# Substitutions in an antibody Fv against a metallo-beta-lactamase domain-containing protein

The target was a metallo-beta-lactamase domain-containing protein from *Phocaeicola vulgatus*.

Target sequence: MHAILNTFKSGVGDCVFMRLIKDDATFSIMIDCGKYTPEINLFIKEKLHKHIDLLIVTHIDDDHINGVCEMLIAMPEITIGKIFYNCYQLLSGEGAF

Starting Fv, numbered sequentially along each chain: VH: QVQLQESGPGLVKPSETLSLTCTVSGFSVSGNLWSWIRQPPGKGLEWIGYIFNENFANFHSPLKSRVTISVDTSKNQFSLKLSSVTAADTAVYYCAKAEFVFAGNRVQPGPIVYWGQGTLVTVSS VL: DIQMTQSPSSLSASVGDRVTITCRASENIGDFLAWYQQKQGKAPKLLLYAADNLEDGVPSRFSGSGSGTDYTLTISSLQPEDFATYFCQHGYGNPFTFGQGTKLEIK

Co-folded model of the target and the binder:
Amino acid sequence: MHAILNTFKSGVGDCVFMRLIKDDATFSIMIDCGKYTPEINLFIKEKLHKHIDLLIVTHIDDDHINGVCEMLIAMPEITIGKIFYNCYQLLSGEGAF
Amino acid sequence: QVQLQESGPGLVKPSETLSLTCTVSGFSVSGNLWSWIRQPPGKGLEWIGYIFNENFANFHSPLKSRVTISVDTSKNQFSLKLSSVTAADTAVYYCAKAEFVFAGNRVQPGPIVYWGQGTLVTVSS
Amino acid sequence: DIQMTQSPSSLSASVGDRVTITCRASENIGDFLAWYQQKQGKAPKLLLYAADNLEDGVPSRFSGSGSGTDYTLTISSLQPEDFATYFCQHGYGNPFTFGQGTKLEIK
């Protein structure tokens, strides 16, 4: 098993992606995003196939969540396995943000 | 605390542009999801569009060609322009704050938690 | 676009009654459904989101159920302040669509 780390600079807060690869299986992780860019959009389309297995938002401040919200507007078809929001798992149907 | 207040002309002539502003207090206009909704007198609600920051917007398809939604961070306001109006555009217009919801394996904008009081705009000669 | 159909269009009921209002979507909306209450001359108020999640400050006599295409709002014991028009709204994809409304009147 190996990991690929991709960090995208945004000037206001980085967007961090990790892919855990074992054999042919891939597990994708997104950790925060300050600003969503065309480069990040292309990465998600081509490398993640519009799916994130684990989304982690470490803090509710704009420089951690803003790019995540922008992604959700720009790519409404994206699917997400689990969400950790402000240190807690956000369960399906438990709240709005 | 949280208040959304619509402002703008209550009367607009046919073929002109309807222009409304929402003044926001209690939240920064940046980093939040803002929407316009309208309701013709005695009728149901119609979503117009939403905006997140300056460049992330979606609009109701039948209105898309006539609608502009924009944000002014210096005044903490967001605005609606609807061009080429007719009598069919007479309605109460609401500005609103929407939120994102996680359900199943998707996150969608949806529930509208804070509403302005609404302002009637009449389109008449 | 996804069409939202509410039933009934209007309903007369008495204080203390159990009331149900249904909302049907033209395709699966994945529980992305909200319910609103609107009193005459006022802005709508959010009651429920994600089909069955009660908004803070909404009385527990309001509840939601359903999945897929069929959703229900239930008021377990009608109070005088509950006479209003009720709207459902989907938030699955773009655009948002509201149901046509259900007017709840005093009998």
């Amino acid at each position: 098993m190996h990991a690929i780390l991709n960090t995208f600079k945004s000037g206001v807060g980085d967007c961090v992606f990790m892919r855990l690869i074992k054999d042919d299986a891939t597990f994708s992780i997104m950790i925060d995003c300050g600003k969503y860019t065309p480069e990040i959009n292309l990465f998600i389309k081509e490398k993640l196939h519009k799916h994130i297995d684990l989304l982690i938002v470490t803090h509710i401040d704009d420089d951690h969540i803003n790019g995540v919200c922008e992604m959700l507007i720009a790519m409404p078809e994206i699917t997400i396995g689990k969400i950790f929001y402000n240190c807690y798992q956000l369960l399906s149907g438990e709240g709005a943000f | 605390q949280v208040q959304l207040q619509e402002s703008g002309p209550g009367l607009v002539k046919p073929s002109e542009t309807l222009s409304l502003t929402c003044t926001v207090s209690g939240f920064s206009v940046s980093g939040n999801l803002w929407s316009w909704i309208r309701q013709p007198p005695g009728k149901g609600l119609e979503w117009i569009g939403y905006i997140f920051n300056e460049n992330f917007a979606n609009f109701h398809s039948p209105l898309k060609s006539r609608v502009t939604i924009s944000v002014d961070t210096s005044k903490n306001q967001f605005s609606l322009k609807l061009s080429s109006v007719t009598a069919a555009d007479t309605a109460v217009y609401y500005c609103a704050k929407a939120e994102f919801v996680f359900a199943g394996n998707r996150v969608q904008p949806g529930p509208i938690v804070y509403w302005g009081q609404g302002t009637l705009v009449t389109v008449s000669s | 676009d996804i069409q939202m159909t509410q039933s009934p269009s209007s309903l007369s009921a008495s204080v203390g009654d159990r009331v149900t209002i249904t909302c049907r979507a033209s395709e699966n909306i994945g529980d992305f459904l909200a319910w609103y209450q609107q009193k005459q001359g006022k802005a709508p108020k959010l009651l429920l989101y994600a089909a069955d999640n009660l908004e803070d400050g909404v009385p527990s006599r309001f509840s939601g159920s359903g999945s897929g295409t069929d959703y229900t709002l239930t008021i377990s014991s009608l109070q005088p302040e509950d006479f209003a028009t009720y709207f459902c709204q989907h938030g699955y994809g773009n655009p948002f669509t509201f149901g046509q409304g259900t007017k709840l009147e005093i009998k």

Every structure and effect reported here was computed rather than measured.

## 1. Heavy F102L

Heavy Phe102, in CDR-H3, lay against target Ile83 and Leu90 to Ser92, with a backbone hydrogen bond to Gly93. The binder with F102L was predicted to fall far below the starting design, which remained the baseline. Leucine kept only target Ile83 and Ser92, suggesting that it filled this largely hydrophobic site less well than a ring.

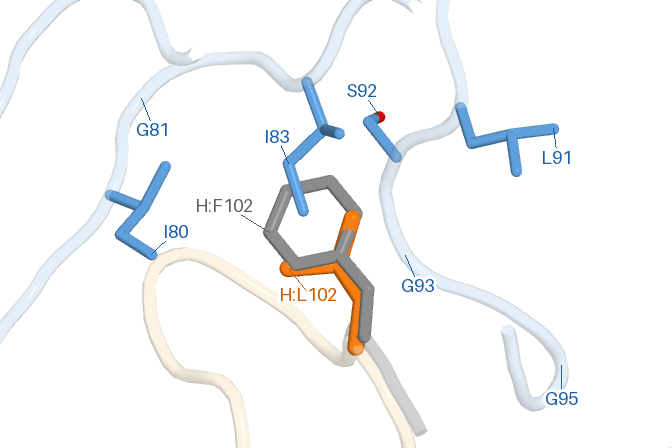
Heavy F102L (old side chain gray, new orange) near target Ile83, Leu91 and Ser92 (blue). Only one of the repeated predictions is pictured each time, with dashes for its possible hydrogen bonds; the description keeps to bonds found in a majority of the models.

## 2. Heavy F102W/G104I/R106A

Besides Phe102, this variant replaced heavy Gly104, whose backbone bonded to target Ser92, and heavy Arg106, which touched target Glu77. The combination hurt predicted binding and was dropped. The pose shifted, with tryptophan reaching target Val57, Ile65, Val68 and Tyr85, and heavy Phe100 losing target Phe97. Added bulk may have displaced the loop.

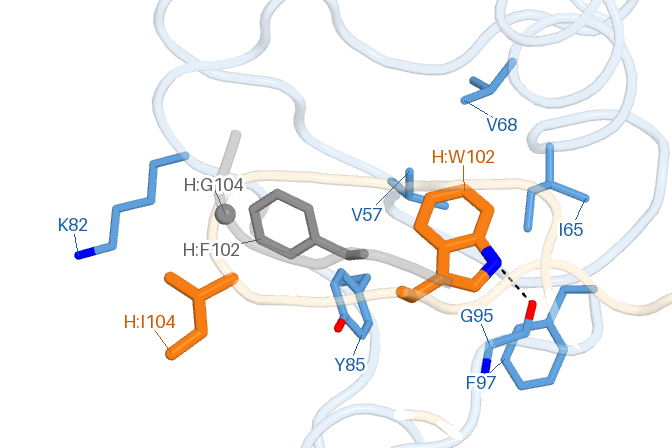
Heavy F102W/G104I with target Val57, Ile65, Val68, Lys82 and Tyr85.

## 3. Heavy F56V/F102D/V107F

Heavy Phe56 covered target Glu70, Ile73 and Ala74, and heavy Val107 met target Leu72 and Phe97. With both replaced alongside heavy Phe102, the modelled interaction was weakened, and the baseline stood. In a shifted pose, aspartate hydrogen-bonded to target Tyr85, heavy Phe107 added target Ile83, and heavy Val56 only grazed target Glu70. These gains probably did not repay the lost aromatic packing.

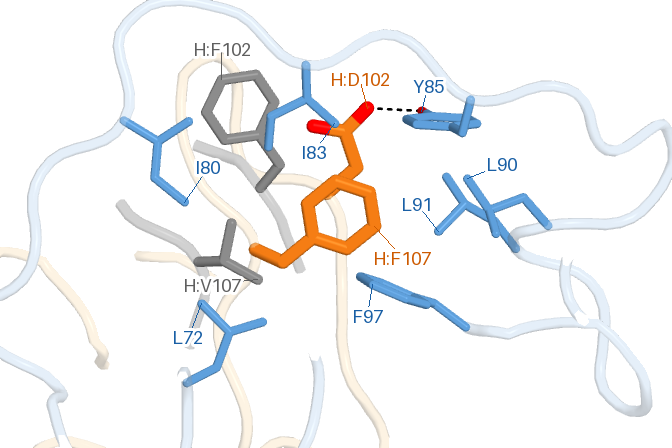
Heavy F102D/V107F with target Leu72, Ile83, Tyr85 and Phe97.

## 4. Heavy F52L/Q108N, light N94T

Heavy Phe52 rested on target Cys69, Glu70 and Ile73, heavy Gln108 bonded to the target Pro76 backbone, and light Asn94 had no stable contact. This variant was predicted to outbind the baseline and replaced it. Leucine gave up target Ile73, which heavy Leu33 picked up, and heavy Gly31 bonded to target Asp62. Heavy Asn108 disengaged, while light Thr94 brushed target Ile73. Leucine may fit the helix better, although this variant did not isolate it.

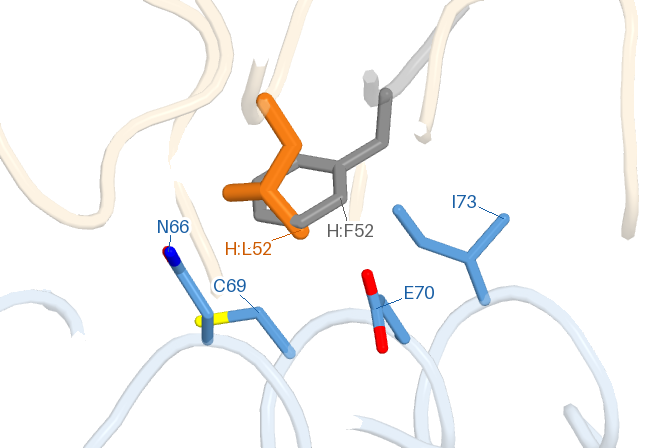
Heavy F52L with target Asn66, Cys69, Glu70 and Ile73.

## 5. Heavy F56Y

Heavy Phe56, in CDR-H2, now contacted target Glu70 and Ile73. F56Y made little difference to predicted binding and was not kept. Tyrosine had the same partners, suggesting that the hydroxyl added little to the ring.

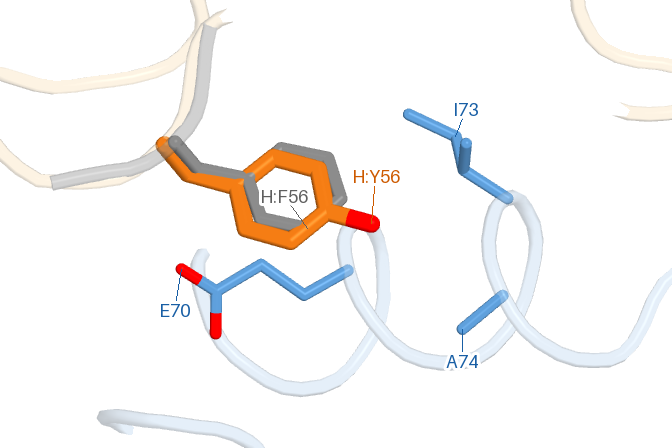
Heavy F56Y with target Glu70, Ile73 and Ala74.

## 6. Heavy S30R/L52F/E99P

Heavy Ser30 skimmed target Asp62, heavy Leu52 met target Cys69 and Glu70, and heavy Glu99 grazed target Ala96 and Phe97. In this variant, the computed interaction was greatly weakened, and the baseline stood. No reliable pose emerged, so contacts could not explain the loss. Proline, which restricts the backbone, might have distorted CDR-H3.

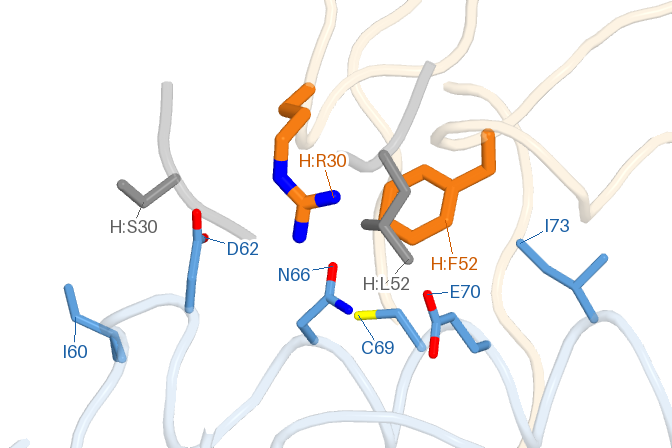
Heavy S30R/L52F with target Asp62, Cys69, Glu70 and Ile73.

## 7. Heavy L52F/N105G/P111K

L52F was combined with changes to heavy Asn105, which contacted target Thr79 and Ile80, and heavy Pro111, which had no stable partner. The Fv was predicted to bind about as before, and the set was not adopted. Phenylalanine regained target Ile73, and lysine reached target Ala96. Glycine lost target Thr79 but kept the backbone bond to Ile80, which needs no side chain. Opposing effects may have cancelled.

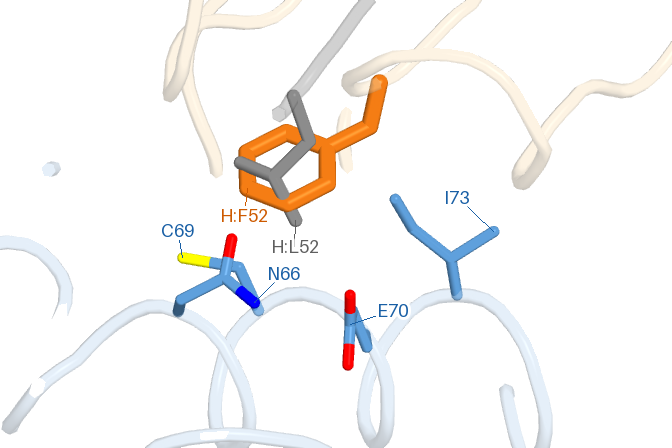
Heavy L52F with target Asn66, Cys69, Glu70 and Ile73.

## 8. Heavy V107T

Heavy Val107 lay against target Leu72. With V107T, predicted binding was far looser, so valine stayed. Threonine touched target Leu72 and Phe97, while heavy Arg106 traded its packing on target Glu77 and Thr79 for a bond to the Pro76 backbone. Because threonine resembles valine in shape, the likely cost was placing a hydroxyl among hydrophobic side chains.

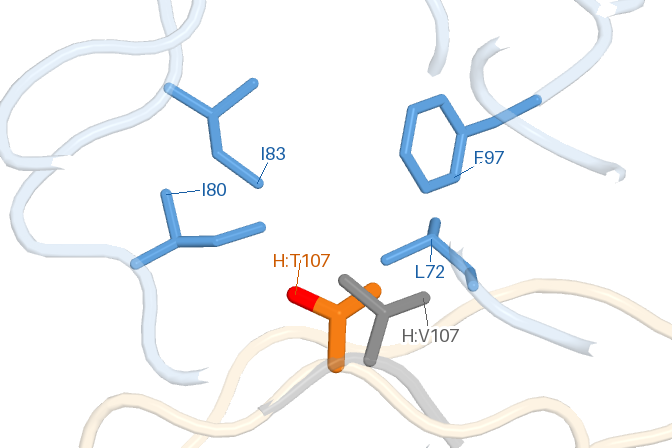
Heavy V107T with target Leu72, Ile80, Ile83 and Phe97.

## 9. Heavy E54D

Heavy Glu54 made no lasting target contact. The binder with E54D roughly matched the baseline in predicted binding and was not retained. Aspartate also found no partner, so shortening this acidic side chain presumably mattered little.

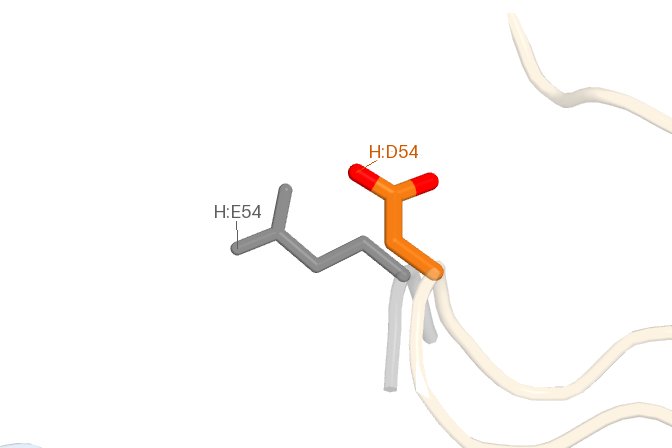
Heavy E54D, with no target residue close enough to draw.

## 10. Heavy N53S/R106I, light G93F

Heavy Asn53 touched target Asn66 and hydrogen-bonded to Glu70, heavy Arg106 lay along target Glu77 and Thr79, and light Gly93 skimmed target Ile73 and Pro76. The substitutions severely hurt predicted binding and were discarded. Without a dependable pose, lost polar contacts and crowding by phenylalanine remained only possible explanations.

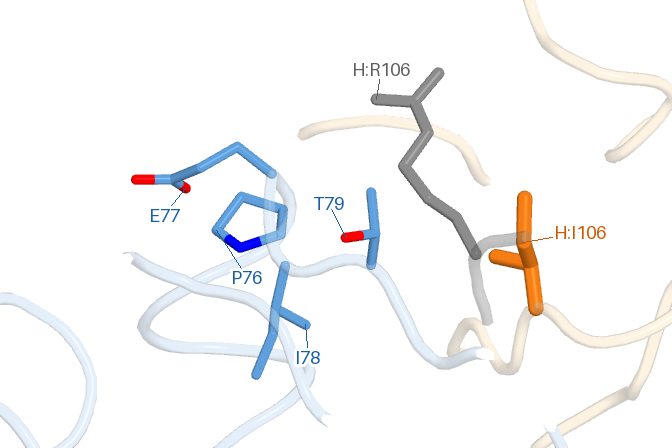
Heavy R106I with target Pro76, Glu77, Ile78 and Thr79.

## 11. Heavy A103N

Heavy Ala103 lightly touched target Ser92 and Gly93. In the A103N variant, the modelled interaction was weakened, and alanine stayed. Asparagine grazed only target Gly93, and heavy Arg106 lost target Glu77 and Thr79, suggesting that the larger side chain disturbed the loop tip.

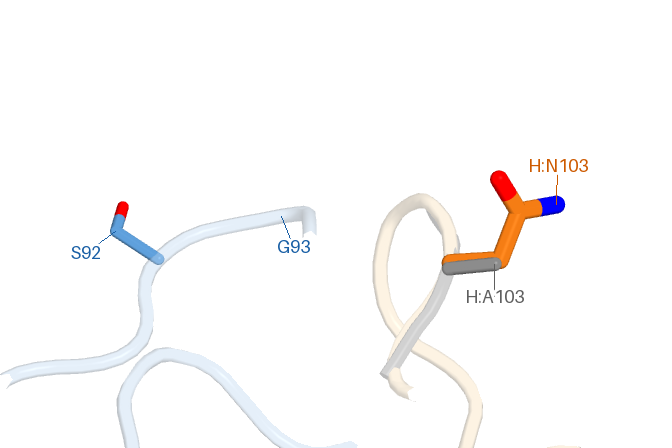
Heavy A103N with target Ser92 and Gly93.

## 12. Heavy P111K

Heavy Pro111, which lacked a stable target contact, was now replaced alone. The Fv was predicted to bind more readily and became the baseline. Lysine only brushed target Gly95, but heavy Leu52, Phe56 and Glu99 gained target Ile73, Tyr36 and Phe97, respectively, while some other contacts lapsed. The benefit may have been indirect, with removal of proline letting CDR-H3 settle differently.

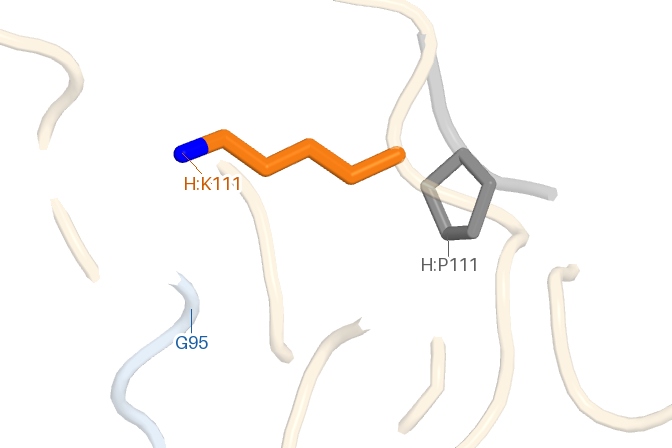
Heavy P111K with target Gly95.

## 13. Heavy F56I

Heavy Phe56 now spanned target Tyr36, Glu70, Ile73 and Ala74. The binder with F56I was predicted to underperform the baseline and was dropped. Isoleucine retained only target Ile73, and CDR-H3 lost backbone bonds to target Ser92 and Gly93. A branched side chain probably covered this helix face less well than a flat ring.

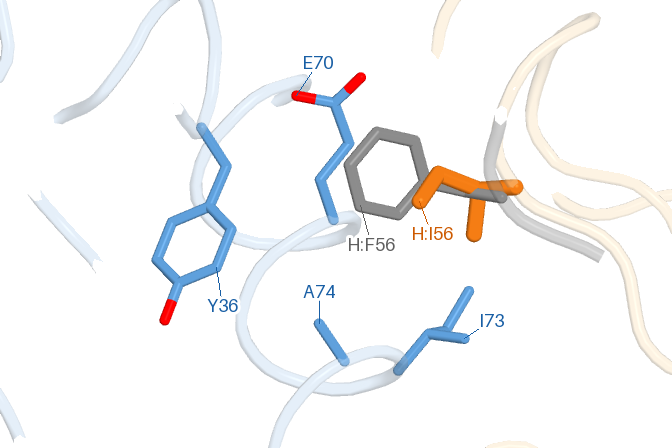
Heavy F56I with target Tyr36, Glu70, Ile73 and Ala74.

## 14. Heavy L33R/F56M/N58Q

Heavy Leu33 and Asn58 each grazed target Ile73, part of the surface under heavy Phe56. Replacing all three greatly hurt predicted binding, and the baseline stood. The pose was too uncertain to interpret, although adding a charge near target Ile73 while removing a ring could have been costly.

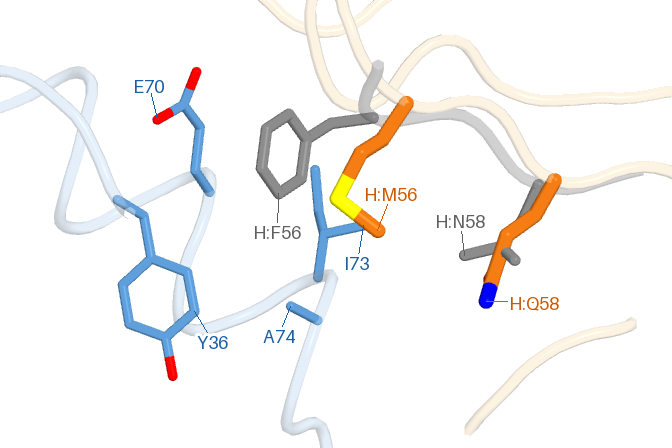
Heavy F56M/N58Q laid onto the earlier design's pose, with target Tyr36, Glu70, Ile73 and Ala74.

## 15. Heavy F102Y, light G30N/P95T

Heavy Phe102 sat among target Ile80, Ile83 and Leu90 to Ser92, whereas light Gly30 and Pro95 had no stable contacts. In this variant, the predicted interaction was strengthened, and all three substitutions were carried forward. Tyrosine kept most of the packing and added hydrogen bonds to the backbone of target Ile80 and Gly81. Heavy Asn108 and light Thr94 also engaged target Pro76. The new light residues stayed off the target, making the hydroxyl a plausible contributor, though its effect was not isolated.

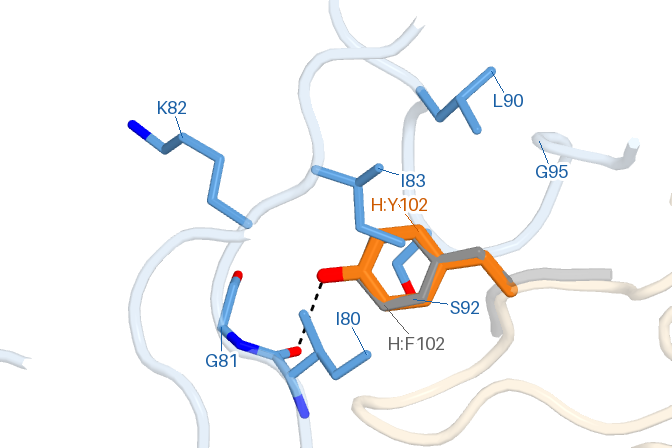
Heavy F102Y with target Ile80, Gly81, Ile83, Leu90 and Ser92.

## 16. Heavy L52N/F56R/Y102T

Heavy Leu52 and Phe56 together covered target Cys69, Glu70 and Ile73, while heavy Tyr102 filled the site beside target Ile83. With these substitutions, the Fv was predicted to bind far less readily, and the set was rejected. Asparagine touched target Ile73, arginine formed a salt bridge with target Glu70, and threonine bonded to the backbone of target Leu91, Gly93 and Glu94. Polar contacts apparently could not replace the lost hydrophobic packing.

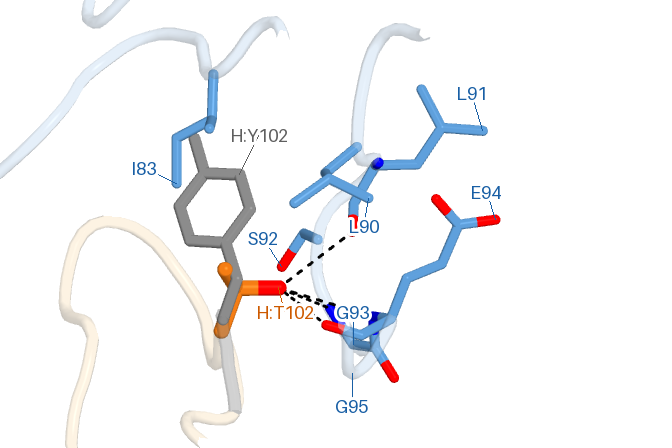
Heavy Y102T with target Ile83 and Leu90 to Gly95.

## 17. Heavy F100L/N105P, light T94K

Heavy Phe100 nestled among target Cys69, Leu72, Ile73 and Phe97, heavy Asn105 met target Thr79 and Ile80, and light Thr94 touched target Pro76. For this combination, predicted binding was looser, and the baseline stood. Proline and lysine preserved their predecessors' contacts, but leucine kept only target Leu72. Loss of the ring was a likely cause, though it was not tested alone.

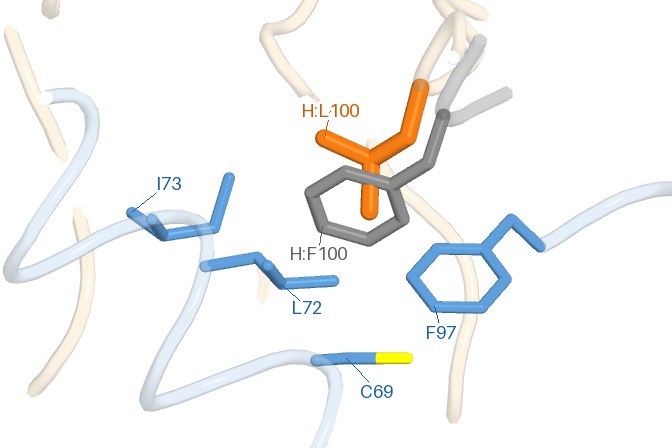
Heavy F100L with target Cys69, Leu72, Ile73 and Phe97.

## 18. Heavy L52F

Heavy Leu52, against target Cys69 and Glu70, was reverted alone. The binder with L52F was predicted to underperform the baseline, so leucine stayed. Phenylalanine added target Asn66 and Ile73, and heavy Asn53 gained a bond to target Asn66, so the contacts did not explain the decline. A similar penalty may have masked the benefit of P111K in variant 7.

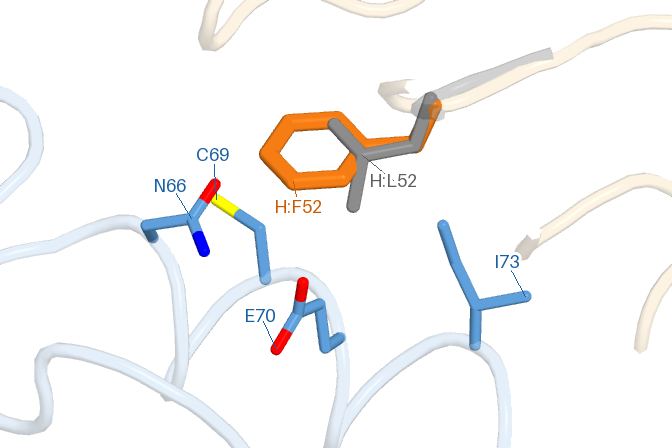
Heavy L52F beside target Asn66, Cys69, Glu70 and Ile73.

## Final design and predicted preferences

Variant 15 was the best overall, carrying heavy F52L/F102Y/Q108N/P111K and light G30N/N94T/P95T. Its interface was confidently modelled, and its predicted binding was far better than that of the starting Fv.

Final sequence: VH: QVQLQESGPGLVKPSETLSLTCTVSGFSVSGNLWSWIRQPPGKGLEWIGYILNENFANFHSPLKSRVTISVDTSKNQFSLKLSSVTAADTAVYYCAKAEFVYAGNRVNPGKIVYWGQGTLVTVSS VL: DIQMTQSPSSLSASVGDRVTITCRASENINDFLAWYQQKQGKAPKLLLYAADNLEDGVPSRFSGSGSGTDYTLTISSLQPEDFATYFCQHGYGTTFTFGQGTKLEIK

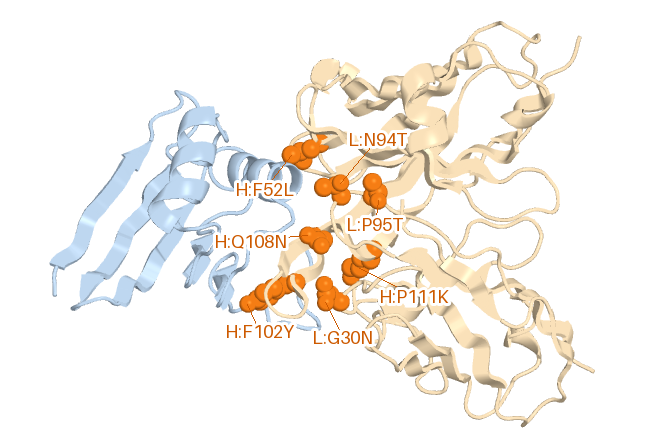
The final complex, with the target pale blue, the binder pale orange and side chains that differ from the start as orange spheres.

The predictions favored an interface carried mainly by CDR-H3. Heavy position 100 appeared to suit phenylalanine, bridging the target helix and Phe97. Heavy 102 suited phenylalanine or tyrosine against target Ile83 and Leu90 to Ser92, with tyrosine also bonding to the nearby backbone. Heavy 107 favored nonpolar valine beside target Leu72. Backbone hydrogen bonds from heavy 100, 102, 104 and 105 lined the loop, and lysine was preferred to proline at heavy 111. Along the target helix, the predictions favored leucine over phenylalanine at heavy 52, and phenylalanine or tyrosine at heavy 56.

Single substitutions argued against leucine at heavy 102, asparagine at heavy 103, threonine at heavy 107 and isoleucine at heavy 56. Combinations that enlarged the CDR-H3 tip or exchanged hydrophobic anchors for polar residues were also disfavored, even when they created new contacts.